Student: The target is a bacteriocin-protection protein: MTPGADRPILRLADADAWRSWLEENSASNSGVQLALAKGSAKGIRYAEALDEALCFGWIDGRKQSLSETEWLQTFTPRRAKSIWSKRNREHVERLEREGRMTDAGRGEVARAKADGRWDAAYAGSSTIEVPDDLAAALAASPEATAMFGTLTSQNRFAILFRIGNVKRAETRARKIAEYVAMLERGDTIYPQLRRE

The starting minibinder is: MESKLKIAPGNGIVIEFKREDEIFEVILDYEQLKSNGKKYLLSKLKKLVKENDFSSDIIDFIVESAKYFGEYLGIEVDPEKLREILDKERQ

In silico complex, binder last:
């Protein structure tokens, strides 16, 4: 996060002008601050600007107010490790169907596909971490480990949160032992349906 | 490209966001989460966005993570509204 304040300010009449600028400059330029219209003012809107940027392998960043009628939106080329969101993946898929993507934009998509960032964008990878002490206690009990693997999200979170809410180490160790024993019995905090 | 919900011993919850070689954390105090829920979570996410130069890709990732973890935390998250709020914090 450093040099956004030094990027040139670009004022253009409309989204077509922005696209033309990107066509001429996107391969060689390292970034600009594009003036966008505020509120009901006439000018380029953010959604239009982002669409055109995506078509050429560019992405947005921070913004700053310029006046009552304009703000500046930073746009830069994507970097080699730039992540992709599901939403921007969806935008690019739409832009491709509309015939608006360029070879530059497709190149960035191809790079993301090649190194797994494209699939990661769509799958969305979020987990709840099992703390080391609980993991060790589960590993010592094949029955509890198997039962833990069957838990609903509700029951899994309940165990993790109740253990995490304990401040004292001795009490935490006792709670872990209690939940491991509960799992060994096939019991859960909240009712859950058995799987085959 | 990854987010994790970690339980901080005795005090609450850490939402960890990983971007390439950087790790960003939002630490949620259990008592504040219990008392102020959505309002508290929102204030923490706004601070994260305000302090960093995030693209729309990162904003979208944070929004989707918050929706996912909101379900566990008992906090309803409207992703469209949260995205609008966080996008405003990029100023």
């Amino acid at each position: 996060m450093t040099p956004g304040a030094d990027r040139p300010i670009l004022r253009l009449a409309d989204a077509d002008a922005w696209r033309s600028w990107l066509e001429e400059n996107s391969a060689s330029n390292s970034g600009v601050q594009l003036a966008l219209a505020k509120g009901s003012a006439k000018g380029i809107r953010y959604a239009e600007a982002l669409d055109e940027a995506l078509c050429f392998g560019w992405i947005d960043g921070r913004k700053q107010s310029l006046s009552e009628t304009e703000w500046l939106q930073t746009f830069t080329p994507r970097r080699a490790k730039s992540i992709w969101s599901k939403r921007n993946r969806e935008h690019v898929e739409r832009l491709e169907r509309e015939g608006r993507m360029t070879d530059a934009g497709r190149g960035e998509v191809a790079r993301a596909k090649a190194d797994g960032r494209w699939d990661a964008a769509y799958a969305g990878s979020s987990t709840i971490e099992v703390p080391d002490d609980l993991a060790a206690a589960l590993a010592a009990s094949p029955e509890a480990t198997a039962m833990f693997g069957t838990l609903t999200s509700q029951n899994r979170f309940a165990i993790l949160f109740r253990i995490g809410n304990v401040k004292r180490a001795e009490t935490r160790a006792r709670k872990i032992a209690e939940y491991v024993a509960m799992l060994e019995r096939g019991d859960t905090i909240y009712p859950q349906l058995r799987r085959e | 490209m990854e987010s994790k919900l970690k339980i901080a011993p005795g005090n609450g919850i850490v939402i960890e966001f990983k971007r390439e070689d950087e790790i960003f954390e939002v630490i949620l105090d259990y008592e504040q989460l219990k008392s102020n829920g959505k309002k508290y979570l929102l204030s923490k996410l706004k601070k994260l966005v305000k302090e960093n130069d995030f693209s729309s890709d990162i904003i979208d990732f944070i929004v989707e993570s918050a929706k996912y973890f909101g379900e566990y935390l008992g906090i309803e998250v409207d992703p469209e509204k949260l995205r609008e709020i966080l996008d405003k914090e990029r100023q």

How does it sit?

Tutor: Every structure and binding outcome here is predicted rather than measured. The binder's first strand pairs with the backbone of target Ser125, Thr127 and Glu129, and its hydrophobic side chains cover target Phe157 and Phe161. Its third and fourth helices reach a more polar surface around target Asp60, Lys63 and Ser85.

Student: The binder's last residue, Gln91, rests against target Lys63. Would you keep the Gln91Glu mutant or drop it?

Tutor: Either way; predicted binding doesn't shift. Glutamate adds contacts with target Gln64 and Ser65, perhaps worth little at a chain end. Only improvements enter the parent sequence, the best design so far, so Gln91 stays.

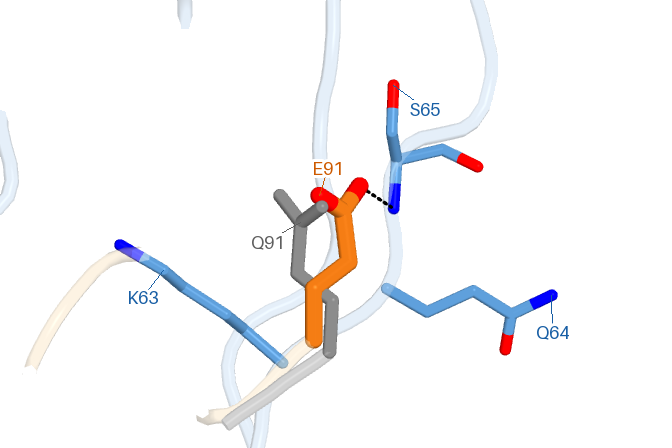
Gln91Glu is shown with the old side chain gray, the new one orange, and target Lys63, Gln64 and Ser65 blue. Each close-up shows one of several predicted models, with close polar atoms joined by dashes; some don't hold up in repeat predictions, and the text doesn't count them.

Student: Lys6, in the first strand, lies against target Glu129. Is Lys6His neutral for binding?

Tutor: No, it's predicted to be detrimental. Histidine finds no steady partner, and binder Leu5 loses its backbone hydrogen bond to Glu129. The long, positive lysine probably helps secure the strand pairing.

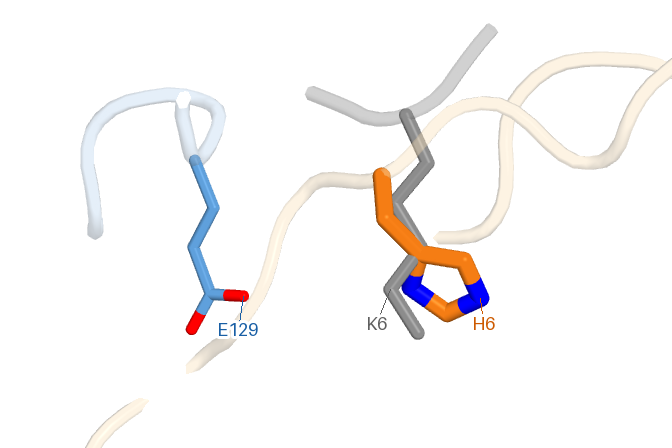
Lys6His is shown beside target Glu129.

Student: Asp57, in the third helix, forms a salt bridge with target Arg78, hydrogen-bonds to Ser85 and Asn88, and touches Ile83 and Trp84. Is binding worse or better with Asp57Ile?

Tutor: Neither; it's essentially unchanged in the model. Isoleucine gives up the polar bonds but still touches Ile83 and Ser85. New contacts elsewhere, including binder Pro9 against target Val166 and Lys167, may compensate.

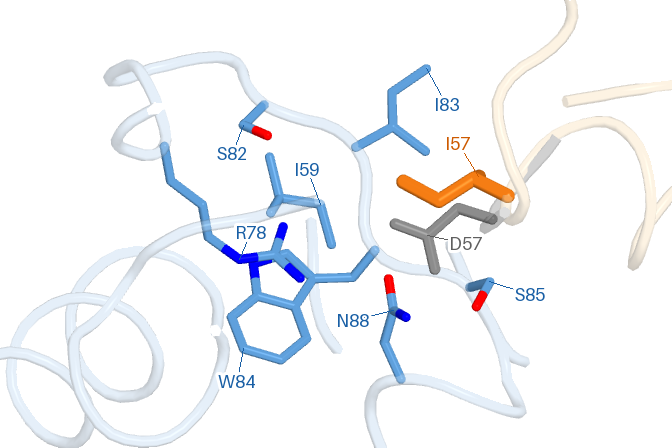
Asp57Ile is shown among target Arg78, Ile83, Ser85 and Asn88.

Student: Asn52, in a binder loop, only grazes target Arg62. Keep Asn52Val or drop it?

Tutor: Drop it; predicted binding suffers. Valine makes no lasting contact, and binder Arg90 loses its backbone hydrogen bond to target Lys63. A branched side chain may suit this loop's shape poorly.

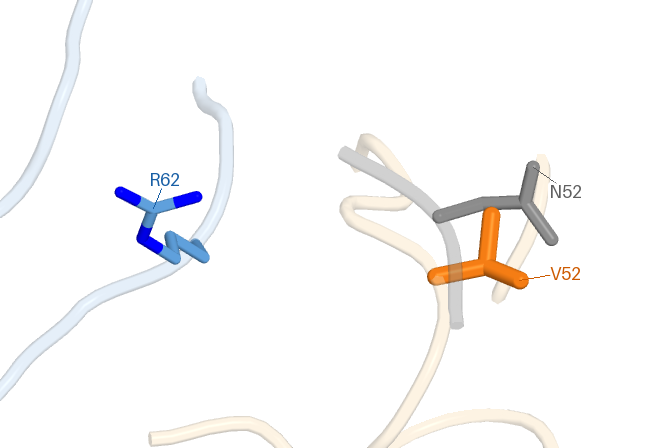
Asn52Val is shown near target Arg62.

Student: Glu2, in the first strand, brushes target Ser125. Is Glu2Asp a neutral swap?

Tutor: Yes, neutral as computed. Aspartate meets target Arg117 instead, apparently trading one peripheral contact for another.

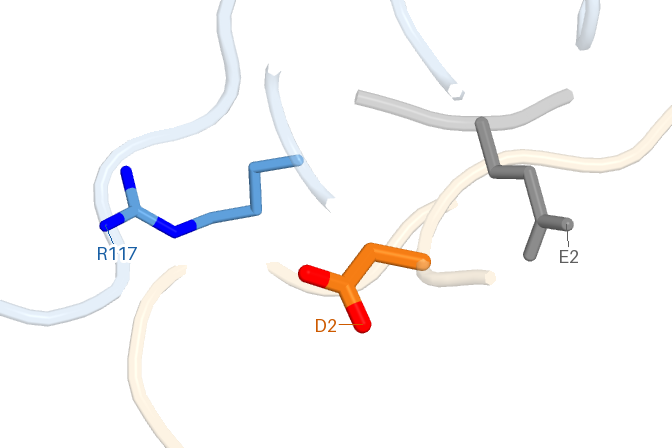
Glu2Asp is shown near target Arg117, with the old binder laid onto the new pose.

Student: Back to Asp57 and its bonds to target Arg78, Ser85 and Asn88. Is binding worse or better with Asp57Phe?

Tutor: Neither, by prediction. The pose shifts, and the ring lies against target Ile83, Trp84 and Ser85 without those bonds. Binder Pro9 again gains contacts, which may offset the loss.

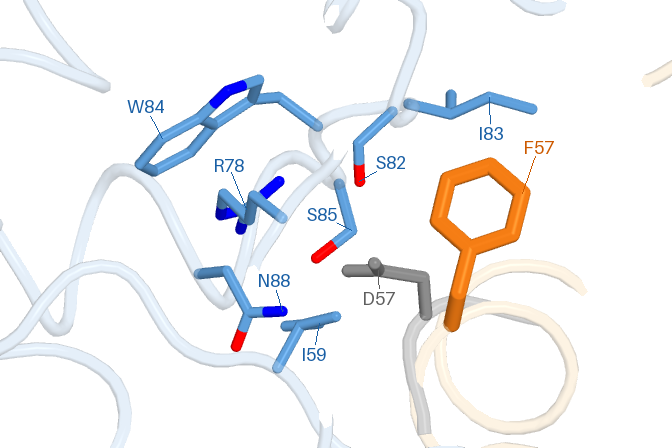
Asp57Phe is shown among target Arg78, Ile83, Trp84 and Ser85.

Student: And Asp57Glu, in that same polar network: keep or drop?

Tutor: Drop it; modelled binding suffers. Glutamate still reaches target Arg78 and Asn88, but loses the hydrogen bonds to Ser85, while binder Arg90 loses its backbone bond to target Lys63. Since the hydrophobic swaps also lose the Ser85 bonds, the cost may come from fitting a longer acid into the network.

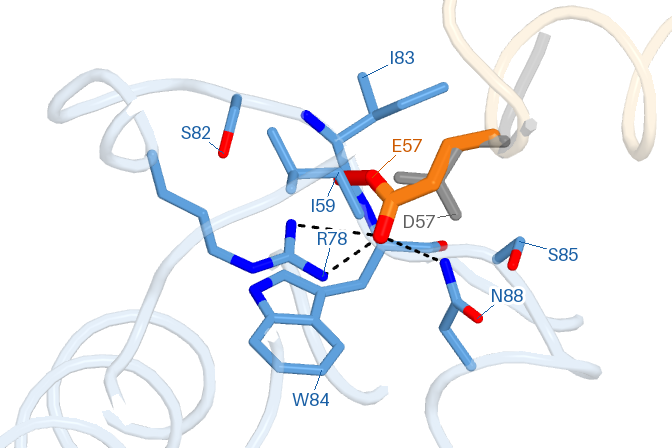
Asp57Glu is shown among target Arg78, Trp84, Ser85 and Asn88.

Student: Glu20, in a binder loop, leans on target Lys81. Is Glu20Asp neutral?

Tutor: No, it's predicted to be beneficial, and it enters the parent sequence. Aspartate forms a salt bridge with target Arg79, and its backbone hydrogen-bonds to Ser82. Binder Phe61 also meets target Ile83. The shorter acid may let the loop settle against this basic stretch.

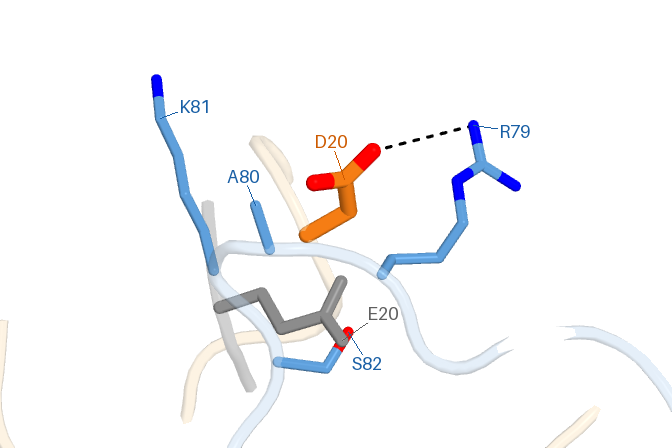
Glu20Asp is shown near target Arg79, Lys81 and Ser82, with the old binder laid onto the new pose.

Student: Ile58, in the third helix, touches target Ile83. Is binding worse or better with Ile58Glu?

Tutor: Better in the prediction, so it's carried forward. Glutamate keeps the Ile83 contact and adds a salt bridge to target Arg79, plausibly serving one with its carbons and the other with its charge. Contacts also rearrange along the binder's first strand, so the cause may not be purely local.

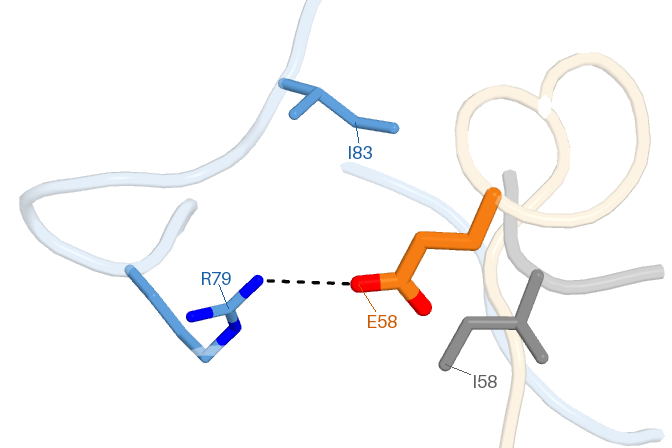
Ile58Glu is shown with target Arg79 and Ile83.

Student: Ala8, in the first strand, skims target Gly164 and Asn165. Would you keep Ala8Val?

Tutor: Either way; expected binding holds steady, so alanine stays. Valine scarcely reaches Gly164, and the neighbouring binder loop loses contacts with target Asn165 and Val166. The extra bulk seems to find nothing to fill.

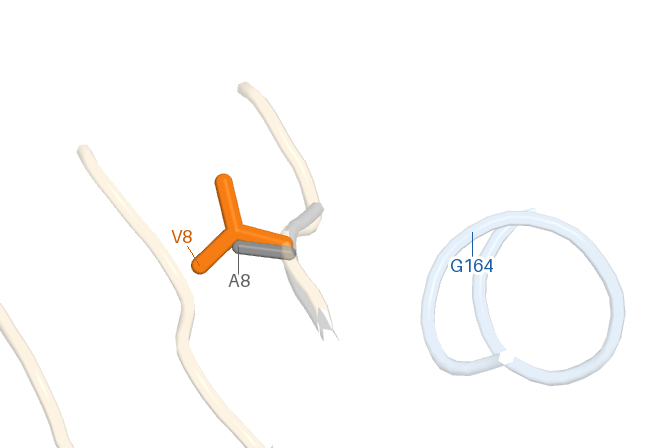
Ala8Val is shown beside target Gly164.

Student: Asp87, in the fourth helix, now has a salt bridge to target Arg87 and a backbone hydrogen bond to target Lys63. Is Asp87Met neutral?

Tutor: No, it's computed to be beneficial, and it joins the parent sequence. Methionine gives up both bonds and settles against target Tyr46. Covering an aromatic ring with a flexible, nonpolar side chain may be worth more than polar bonds that compete with water.

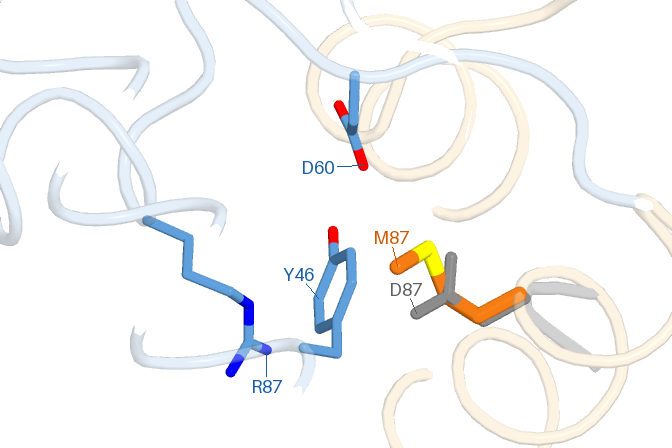
Asp87Met is shown with target Tyr46, Asp60 and Arg87.

Student: Binder Asn52 still hardly meets target Arg62. Is binding worse or better with Asn52Met?

Tutor: Worse, as predicted. Methionine makes equally little contact, while binder Ser3 loses hydrogen bonds to target Ser125 and Ser126. Local contacts don't explain this, but both swaps here suggest that asparagine supports the loop's shape.

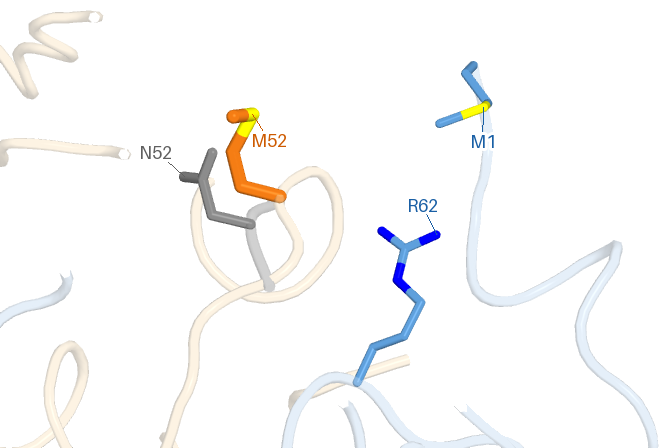
Asn52Met is shown with target Met1 and Arg62.

Student: Pro9, in the loop after the first strand, sits against target Val166 and Lys167. Keep or drop the Pro9Ala mutant?

Tutor: Drop it; predicted binding weakens. Alanine gains a backbone hydrogen bond to target Gly164 but loses that packing. Proline's ring probably supplies both contact surface and stiffness.

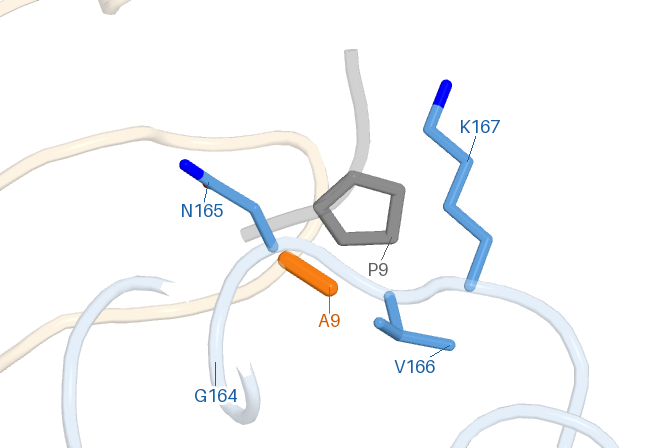
Pro9Ala is shown with target Gly164, Val166 and Lys167.

Student: Tyr72, in the third helix, contacts target Ile128, Ser153 and Phe157. Is Tyr72Asn neutral?

Tutor: Yes, neutral in the model, so tyrosine stays. Asparagine retains only the Ile128 contact. Other binder residues around Phe157 may cover it well enough.

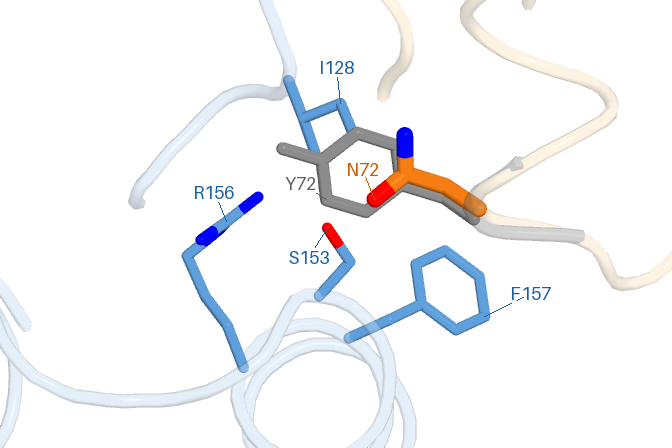
Tyr72Asn is shown with target Ile128, Ser153 and Phe157.

Student: Binder Glu2 still just brushes target Ser125. Worse or better with Glu2Tyr?

Tutor: Neither; computed binding is about the same. Tyrosine rests more fully on Ser125, but a small polar residue probably offers its ring little.

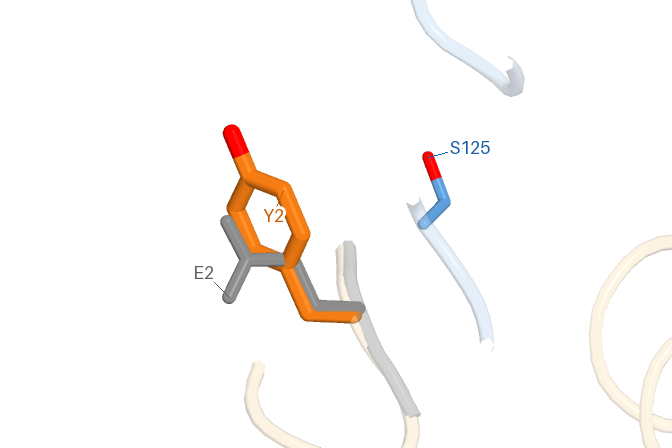
Glu2Tyr is shown beside target Ser125.

Student: In the current parent sequence, loop residue Asp20 only grazes target Arg79 and Lys81. Would you keep Asp20Gln?

Tutor: Either way; predicted binding doesn't move, and aspartate stays. Glutamine leans on Lys81. The earlier salt bridge has already faded, which may explain why the charge is dispensable here.

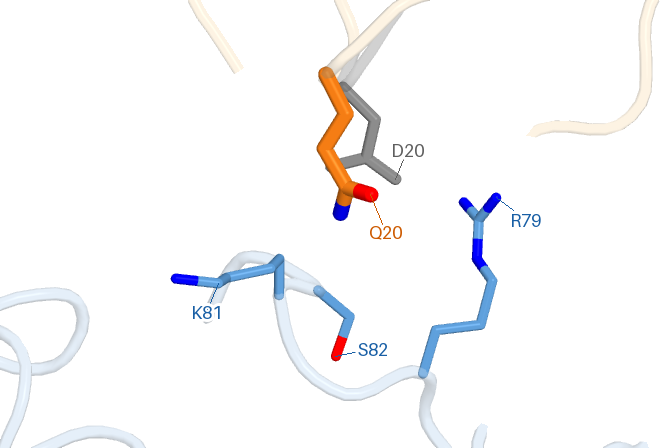
Asp20Gln is shown with target Arg79, Lys81 and Ser82.

Student: Which design comes out best overall?

Tutor: The one carrying Glu20Asp, Ile58Glu and Asp87Met. It is predicted to bind far better than the start, with a confidently modelled interface: MESKLKIAPGNGIVIEFKRDDEIFEVILDYEQLKSNGKKYLLSKLKKLVKENDFSSDEIDFIVESAKYFGEYLGIEVDPEKLREILMKERQ

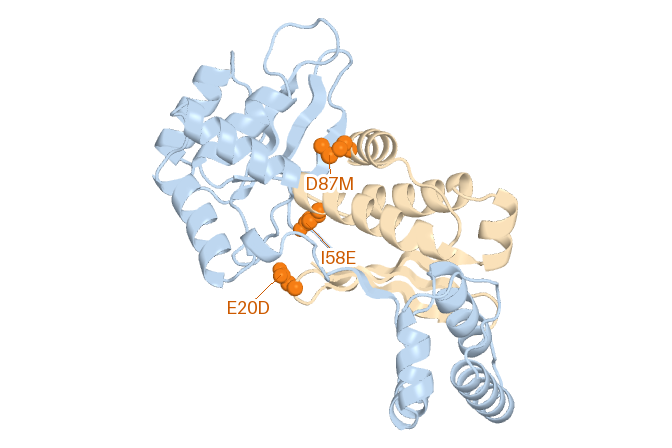
The final complex is shown with the target pale blue, the binder pale orange, and the side chains from Glu20Asp, Ile58Glu and Asp87Met as orange spheres.

Student: So what does this target want from a binder?

Tutor: The predictions favor a strand paired with target Ser125 to Glu129, with binder Lys6 beside that glutamate and Pro9 against target Val166 and Lys167. Binder Ile7, Tyr30 and Leu73 cover the hydrophobic patch around target Phe157, while binder Ser56 and Arg90 hold target Asp60, though no mutant tests those positions.

They also favor methionine at binder position 87 against target Tyr46, and binder Asp20 and Glu58 near the target's basic loop. Neither acid keeps its salt bridge to target Arg79 in the final model, and glutamine serves equally at position 20, so that particular bond looks optional.

The swaps to avoid in the binder are histidine at 6, alanine at 9, valine or methionine at 52, and glutamate at 57. Contacts alone are a poor guide: well-connected Asp57 and Tyr72 tolerate some drastic swaps, whereas both replacements for Asn52, which hardly reaches the target, weaken predicted binding.